Designing a minibinder against a Pinibacter carbohydrate-binding domain

The target is a carbohydrate-binding domain-containing protein from Pinibacter, and the sequence shown may be one domain of it. The site combines a stretch of beta strand with nearby loops and a small part of a helix.

Target sequence: MNVTPVKEKVKASFLSVDFKREGIREVAEIMNGISRHTMKFAPWKEYAYMPHVSFSIGYSNDYIFLKYFVKEKEIRAQANQLQGSVWEDSCVEFFVSFDSGEKGYYNFEFNCFGNFLAAFGPSKTERQFLEKEVMKSIVTHASIIHHEDDDIQWELTAAIPVSSFVHSSINALQGTSCRANFYKCGDLLSDPHFVAWSNIESAAPNFHLPEYFGSVEF

Starting minibinder, 64 residues: MEKIITLDQLLKIMKKMGIKEATITNEDEKSLDDIIIEAMQKKFPDMTKEEVVKKFYEEVEKIK

Backbone model:
């Protein structure tokens, strides 16, 4: 009994979409109609700025779908390379483990243009990037939907194939659960910040703590 | 990089042209230039493609 009790839970919505036929734009629209969950925690007091961030999570037989809804005063997107330093930009994140961290967790990090990185490992320093062939199967759709001086709203939709989880044995999502967290950051914005769906208790900013993940049910 | 607009340049052009929304996806291989030109075509349906492209590069020159 050496794990932090799970405090946050969300049920992913089943979508009867054929992604290969319909594509990311259709998924992005469908995702507007399912429940949203607000990221309510800024775990480190010294980073007081808190953008408004919510997310939805859906799935089909072959995909996990994510959509983030962000309102913030500044956006940045300088990372334009696969596996680039997207956390320095306006960035939303999905960390997930399908074995309660036994072998490790995946981290997917997307900037506001949909450039992203994906890795797997037992810790921040022992992670390895997923292979580029796997990365090419992940589809993103990014929208800037409002842009005034200090009121910028953007959305990020992602379709992650279940086959992307090459370090996990997943036969079917429906009826199962996983441990996950959802984050927002922006390390090189004027007001750096760290926002989490499931709260974290640590001395300094660190999202790579699977013991604090919440639970996602399919 | 200098041939492709940045996010800051994209936002400045959108604001100046009254364009409220822009989208990008890795399902296609459109550049940032392509994205803003398409948004301008939707905003100004009476302009030809050539007129939109010319106006786009005029605005890019102004914001350096």

Every structure and binding outcome described here is computed rather than measured.

The binder's strand pairs with the target strand running from Thr140 to Ile144, while its first two helices rest against target Phe113. Each mutant is made from, and compared with, the best binder so far, called the parent sequence.

Does Leu11→Met improve predicted binding to the target?

Prediction: No, it is roughly neutral, and Leu11 stays. In the binder's first helix, leucine touches target Ile75 and His147. Methionine keeps Ile75 and trades His147 for Ile152, suggesting that either hydrophobic side chain fits.

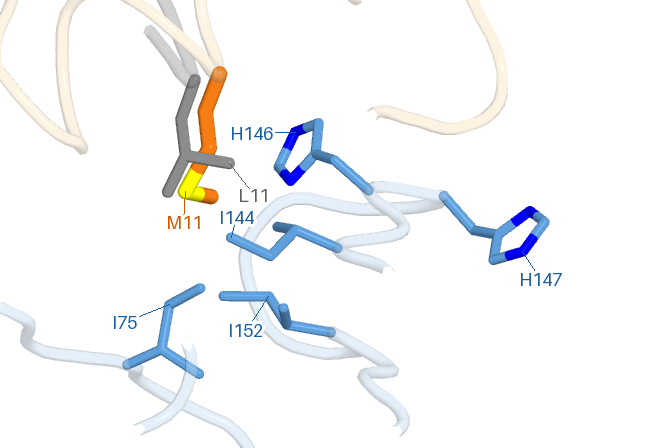
Leu11→Met, with the old side chain gray, the new one orange, and target residues including Ile75, His147 and Ile152 blue. In every panel, a dashed line is a polar contact in that particular model; the discussion ignores those that don't recur across predictions.

Suppose Leu11→Tyr, Glu27→His and Leu32→Asn are introduced together. What happens to binding?

Prediction: It probably weakens greatly, so the parent sequence stands. In the parent, binder Leu11 meets target Ile75, loop residue Glu27 meets target Ile24 and Val139, and Leu32 in the second helix covers target Phe113. The mutant cannot be placed reliably on the target. Adding polar groups against hydrophobic surfaces may be costly, but no single mutation can be blamed.

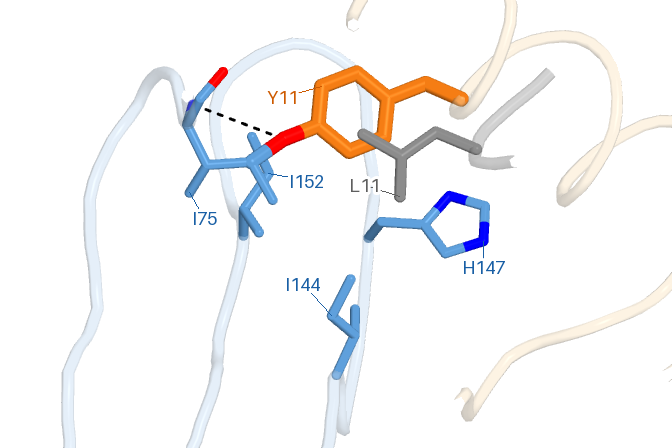
Leu11→Tyr, with target Ile75, Ile144, His147 and Ile152.

Is the Glu27→Lys mutant expected to keep, gain or lose binding?

Prediction: It is likely to lose binding, and Glu27 stays. Glutamate lies against target Ile24 and hydrogen-bonds to its backbone. Lysine still touches target Val139 but bonds to the backbone of target Lys136 instead. A positive charge may also be unwelcome near target Arg25.

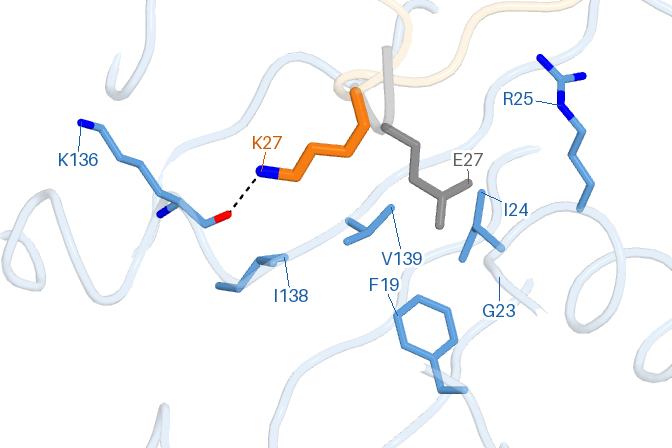
Glu27→Lys, with target Ile24, Arg25, Lys136 and Val139.

Does Leu10→Phe confer improved recognition of the target?

Prediction: Yes, recognition improves, and this mutant becomes the parent sequence. Both side chains reach from the first helix to target Phe113, and binder Leu7 gains a contact with target Asn80. The larger aromatic ring plausibly covers Phe113 more fully.

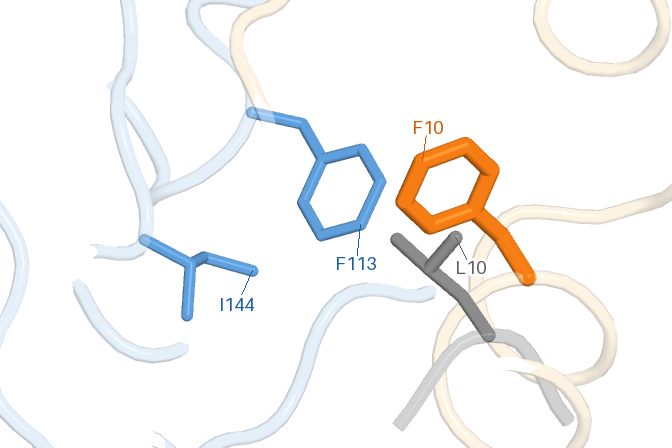
Leu10→Phe, with target Phe113 and Ile144.

Up, down or flat: where does predicted binding go after Thr23→Ser?

Prediction: Flat, leaving the parent sequence unchanged. On the binder's strand, threonine touches target His141 and hydrogen-bonds to target Ser143. Serine keeps only the His141 contact, so the methyl group and that bond appear to contribute little.

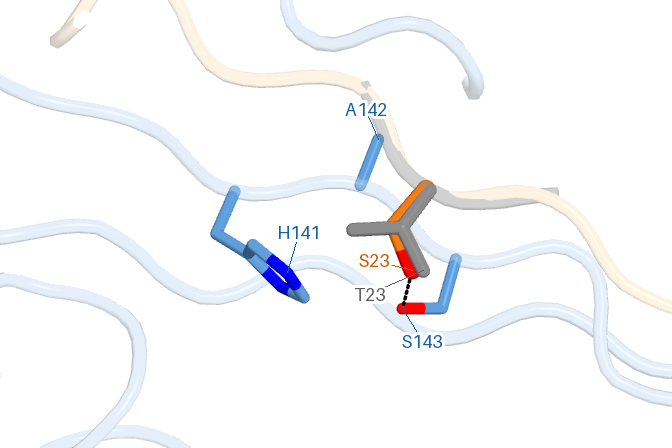
Thr23→Ser, with target His141, Ala142 and Ser143.

Does the binder gain or lose predicted affinity with Ile24→Val?

Prediction: It gains affinity, and Val24 joins the parent sequence. Like isoleucine, valine at this strand position touches target Phe113 and pairs its backbone with target Ala142. Elsewhere, binder Asp8 loses a hydrogen bond to target Gln78. These contacts do not explain the gain, though a smaller residue that still favors a strand may fit more easily.

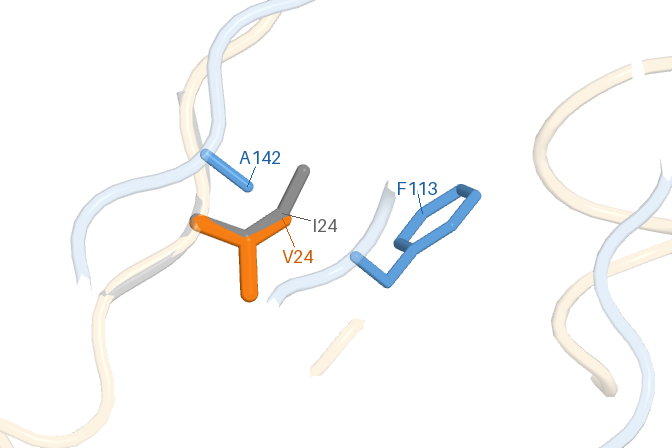
Binder Ile24→Val, with target Phe113 and Ala142.

Does Lys20→Arg improve predicted binding?

Prediction: No, it makes little difference, and Lys20 stays. Either residue in this binder loop forms a salt bridge with target Glu148, while a backbone hydrogen bond shifts from target His146 to His147. The two positive side chains seem interchangeable here.

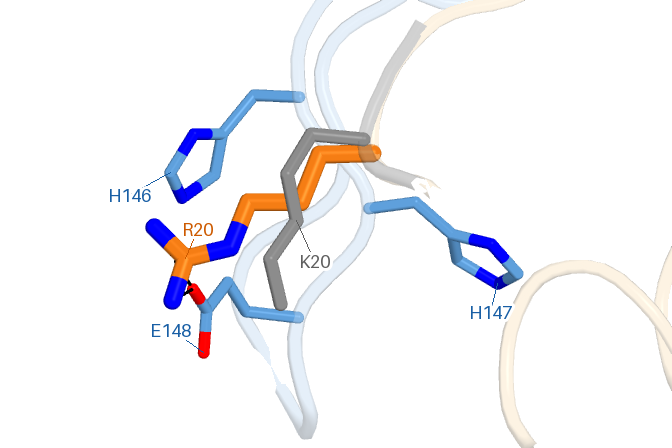
Lys20→Arg, with target His146, His147 and Glu148.

Suppose Lys15→Arg is introduced into the binder. How does binding respond?

Prediction: It probably weakens, so Lys15 stays. Arginine preserves the salt bridge from the first helix to target Asp149 and adds contact with target His147, which binder Met14 no longer touches. The bulkier charged group may displace useful packing by its neighbor.

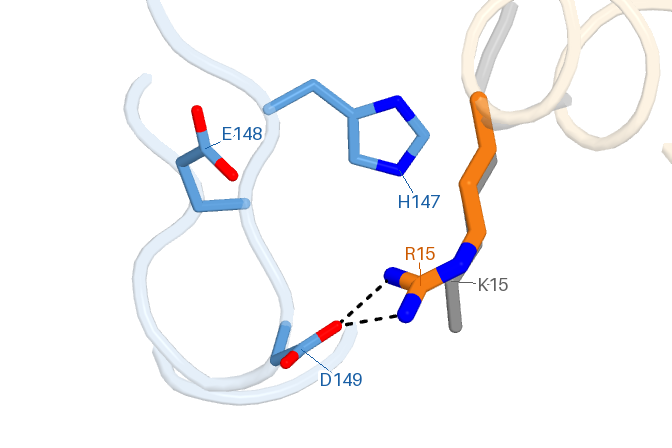
Lys15→Arg, with target His147, Glu148 and Asp149.

Should we expect a mutant with Thr23→Ser, Glu29→Lys and Asp33→Ser to keep, gain or lose binding?

Prediction: It is likely to gain binding, and all three mutations enter the parent sequence. Binder Ser23 rests against target Ser143, without threonine's hydrogen bond to it or contact with target His141. Binder positions 29, in a loop, and 33, in the second helix, make no lasting target contact before or after.

Meanwhile, binder Leu7 moves from target Ala77, Gln78 and Asn80 to Ile75 and Arg76, and binder Phe10 reaches target Ile144. The first helix may be better seated, but no one mutation earns the credit, and Thr23→Ser alone is neutral in an earlier parent.

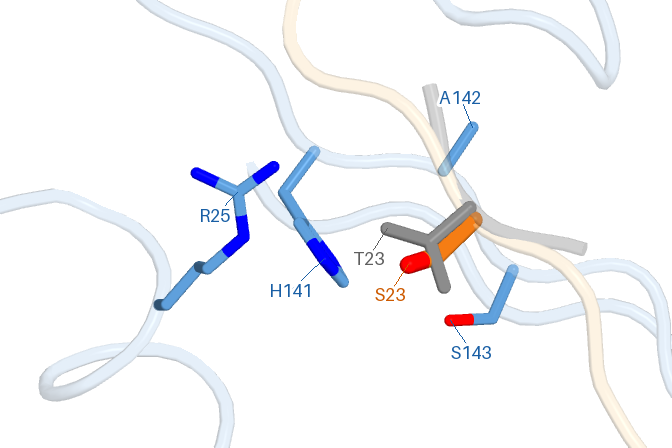
Thr23→Ser, with target Arg25, His141, Ala142 and Ser143.

Does Asn26→Pro give better recognition of the target?

Prediction: No, recognition worsens sharply, and Asn26 stays. Just past the binder's strand, the asparagine side chain hydrogen-bonds to the backbone of target Ile138 and Thr140, while its own backbone also bonds to Thr140. Proline makes none of these bonds and touches target Gly114 instead, and binder Phe10 leaves target Phe113. Proline has neither a side-chain amide nor a backbone NH, which probably undoes this anchor.

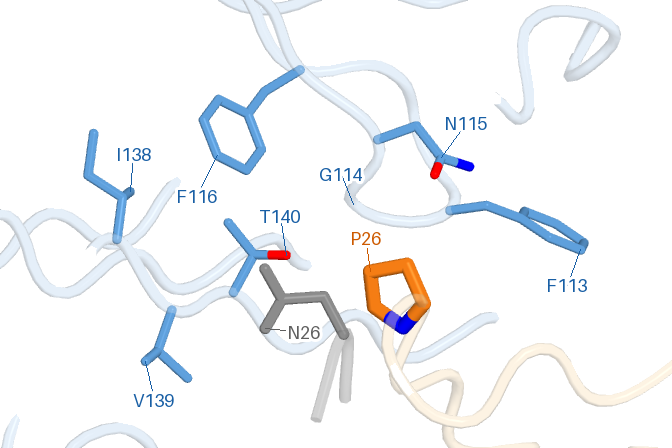
Asn26→Pro, with target Gly114, Ile138, Val139 and Thr140.

Is binding up, down or flat after Asp8→Glu, Ala22→Leu and Thr25→Asp?

Prediction: Far down, so none is kept. Binder position 8, in the first helix, has no stable target contact either way, and strand position 22 keeps its backbone bond to target Ile144. Further along the strand, Asp25 exchanges threonine's bond to the backbone of target Thr140 for a salt bridge with target Arg25 and a hydrogen bond to target His141. Binder Phe10 also loses target Ile144. The new polar contacts may not repay these losses, or leucine may crowd the fit; the effects cannot be separated.

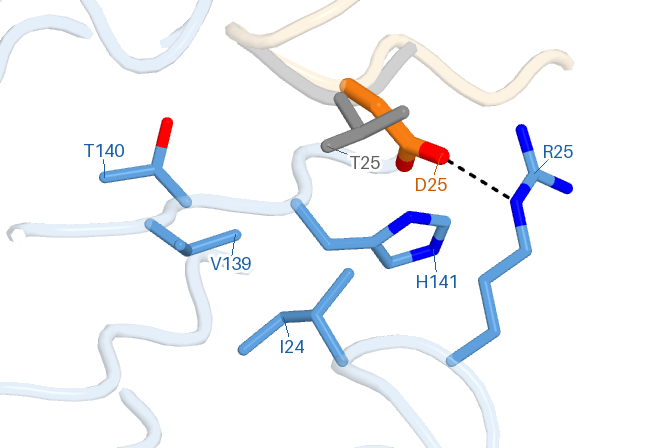
Binder Thr25→Asp, with target Arg25, Thr140 and His141.

Does the Ile63→Val mutant gain or lose predicted affinity?

Prediction: Neither; affinity is about the same, and Ile63 stays. This position in the third helix has no persistent contact with the target in either form. Binder Lys30 is no longer close to the like charge of target Arg25, with no evident benefit.

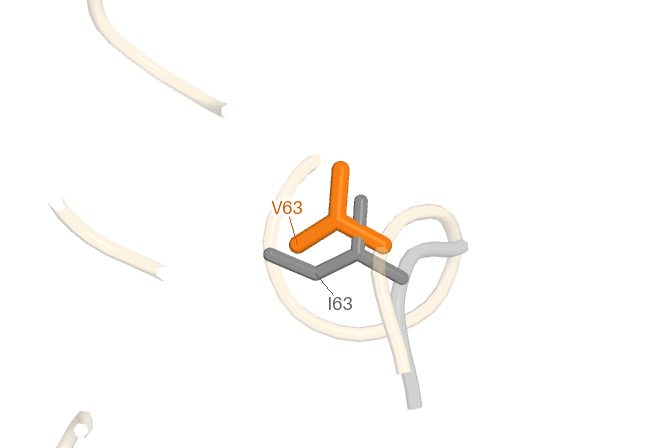
Ile63→Val, with no target residue near enough to draw.

Do Ser23→Asn, Val24→Leu and Asn26→Leu together improve predicted binding?

Prediction: No, they make it much worse, and the parent sequence stands. Binder Asn23 turns from target Ser143 to hydrogen-bond with His141, and binder Leu24 keeps its backbone pairing while pressing against target Phe113, Ala142 and Ile144. Binder Leu26 gives up asparagine's hydrogen bonds and also meets Phe113, which binder Phe10 and Ile35 leave. The lost anchor is a plausible cause, though this mutant does not isolate it.

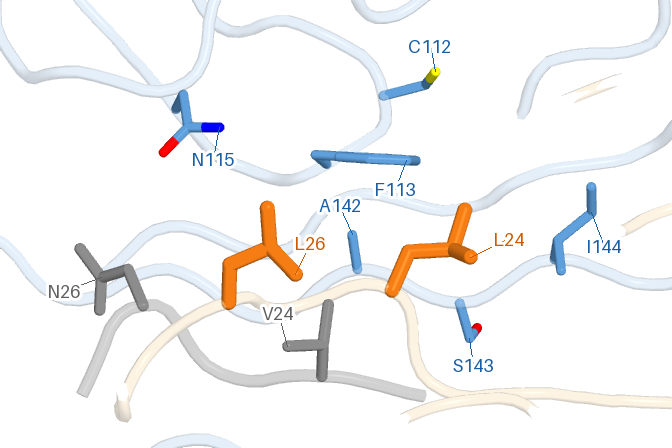
Asn26→Leu and Val24→Leu, with the old binder overlaid on the new pose beside target Phe113, Ala142 and Ile144.

Suppose the binder carries Gln41→Met. What happens to its binding?

Prediction: Probably very little, and Gln41 stays. Neither side chain at this position in the second helix steadily engages the target, which is consistent with the outcome.

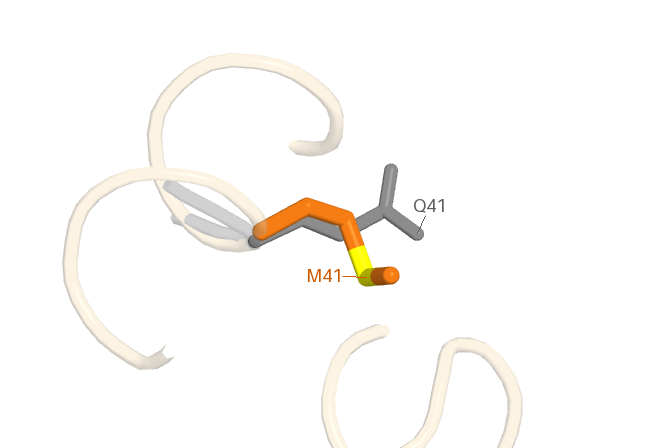
Gln41→Met, with no target residue within drawing distance.

With Phe10→Met, Asn26→Phe and Gln41→Met, is the binder expected to keep, gain or lose binding?

Prediction: It is likely to lose a great deal, and none is carried forward. No dependable arrangement of the complex emerges, so the new contacts are unknown. Since Gln41→Met alone is neutral, suspicion falls on removing the Phe10 ring from target Phe113 and Ile144, removing the Asn26 bonds to target Ile138 and Thr140, or both.

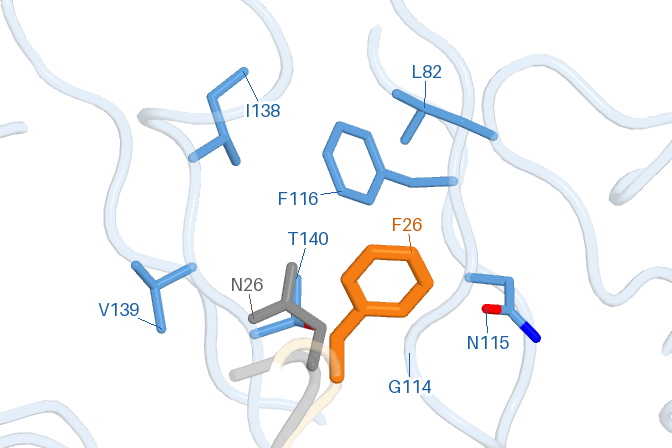
Asn26→Phe, with target Gly114, Phe116, Ile138, Val139 and Thr140.

The best design overall carries Leu10→Phe, Thr23→Ser, Ile24→Val, Glu29→Lys and Asp33→Ser. It is predicted to bind far better than the starting design, and its interface is modelled with confidence.

Final sequence: MEKIITLDQFLKIMKKMGIKEASVTNEDKKSLSDIIIEAMQKKFPDMTKEEVVKKFYEEVEKIK

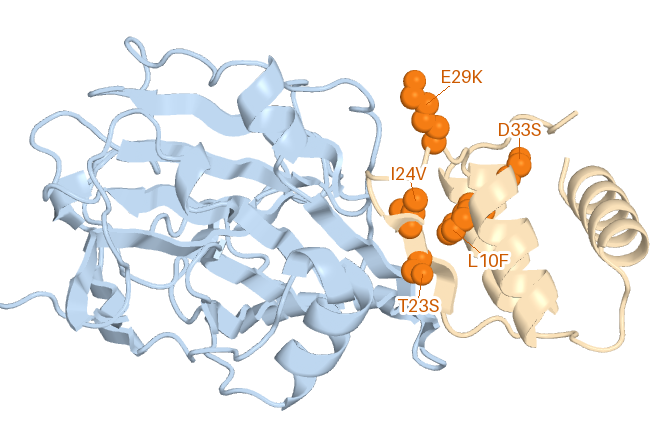
The whole final complex, with the target pale blue, the binder pale orange, and side chains that differ from the start as orange spheres.

For this target, the predictions favor a binder that pairs backbone to backbone, with binder Lys20, Ala22 and Val24 meeting target His146, Ile144 and Ala142. Valine is preferred to isoleucine at 24, and serine or threonine serves at 23. Binder Thr25 and Asn26 continue the pairing with small polar side chains that bond to the target's backbone.

They also favor hydrophobic cover over target Ile75, Phe113 and Ile144, supplied by binder Leu7, Phe10, Leu11, Met14, Leu32 and Ile35, with the aromatic ring preferred to leucine at 10. At the edges, binder Asp28 pairs with target Arg25, and binder Lys15 with a target aspartate, Asp150 in the final model.

Above all, the predictions argue against replacing binder Asn26, since every mutant lacking it fares far worse. They also disfavor lysine at binder position 27 and arginine at 15. Tyr11, Leu22, Asp25 and Asn32 in the binder deserve caution too, although each is seen only in combination with other mutations.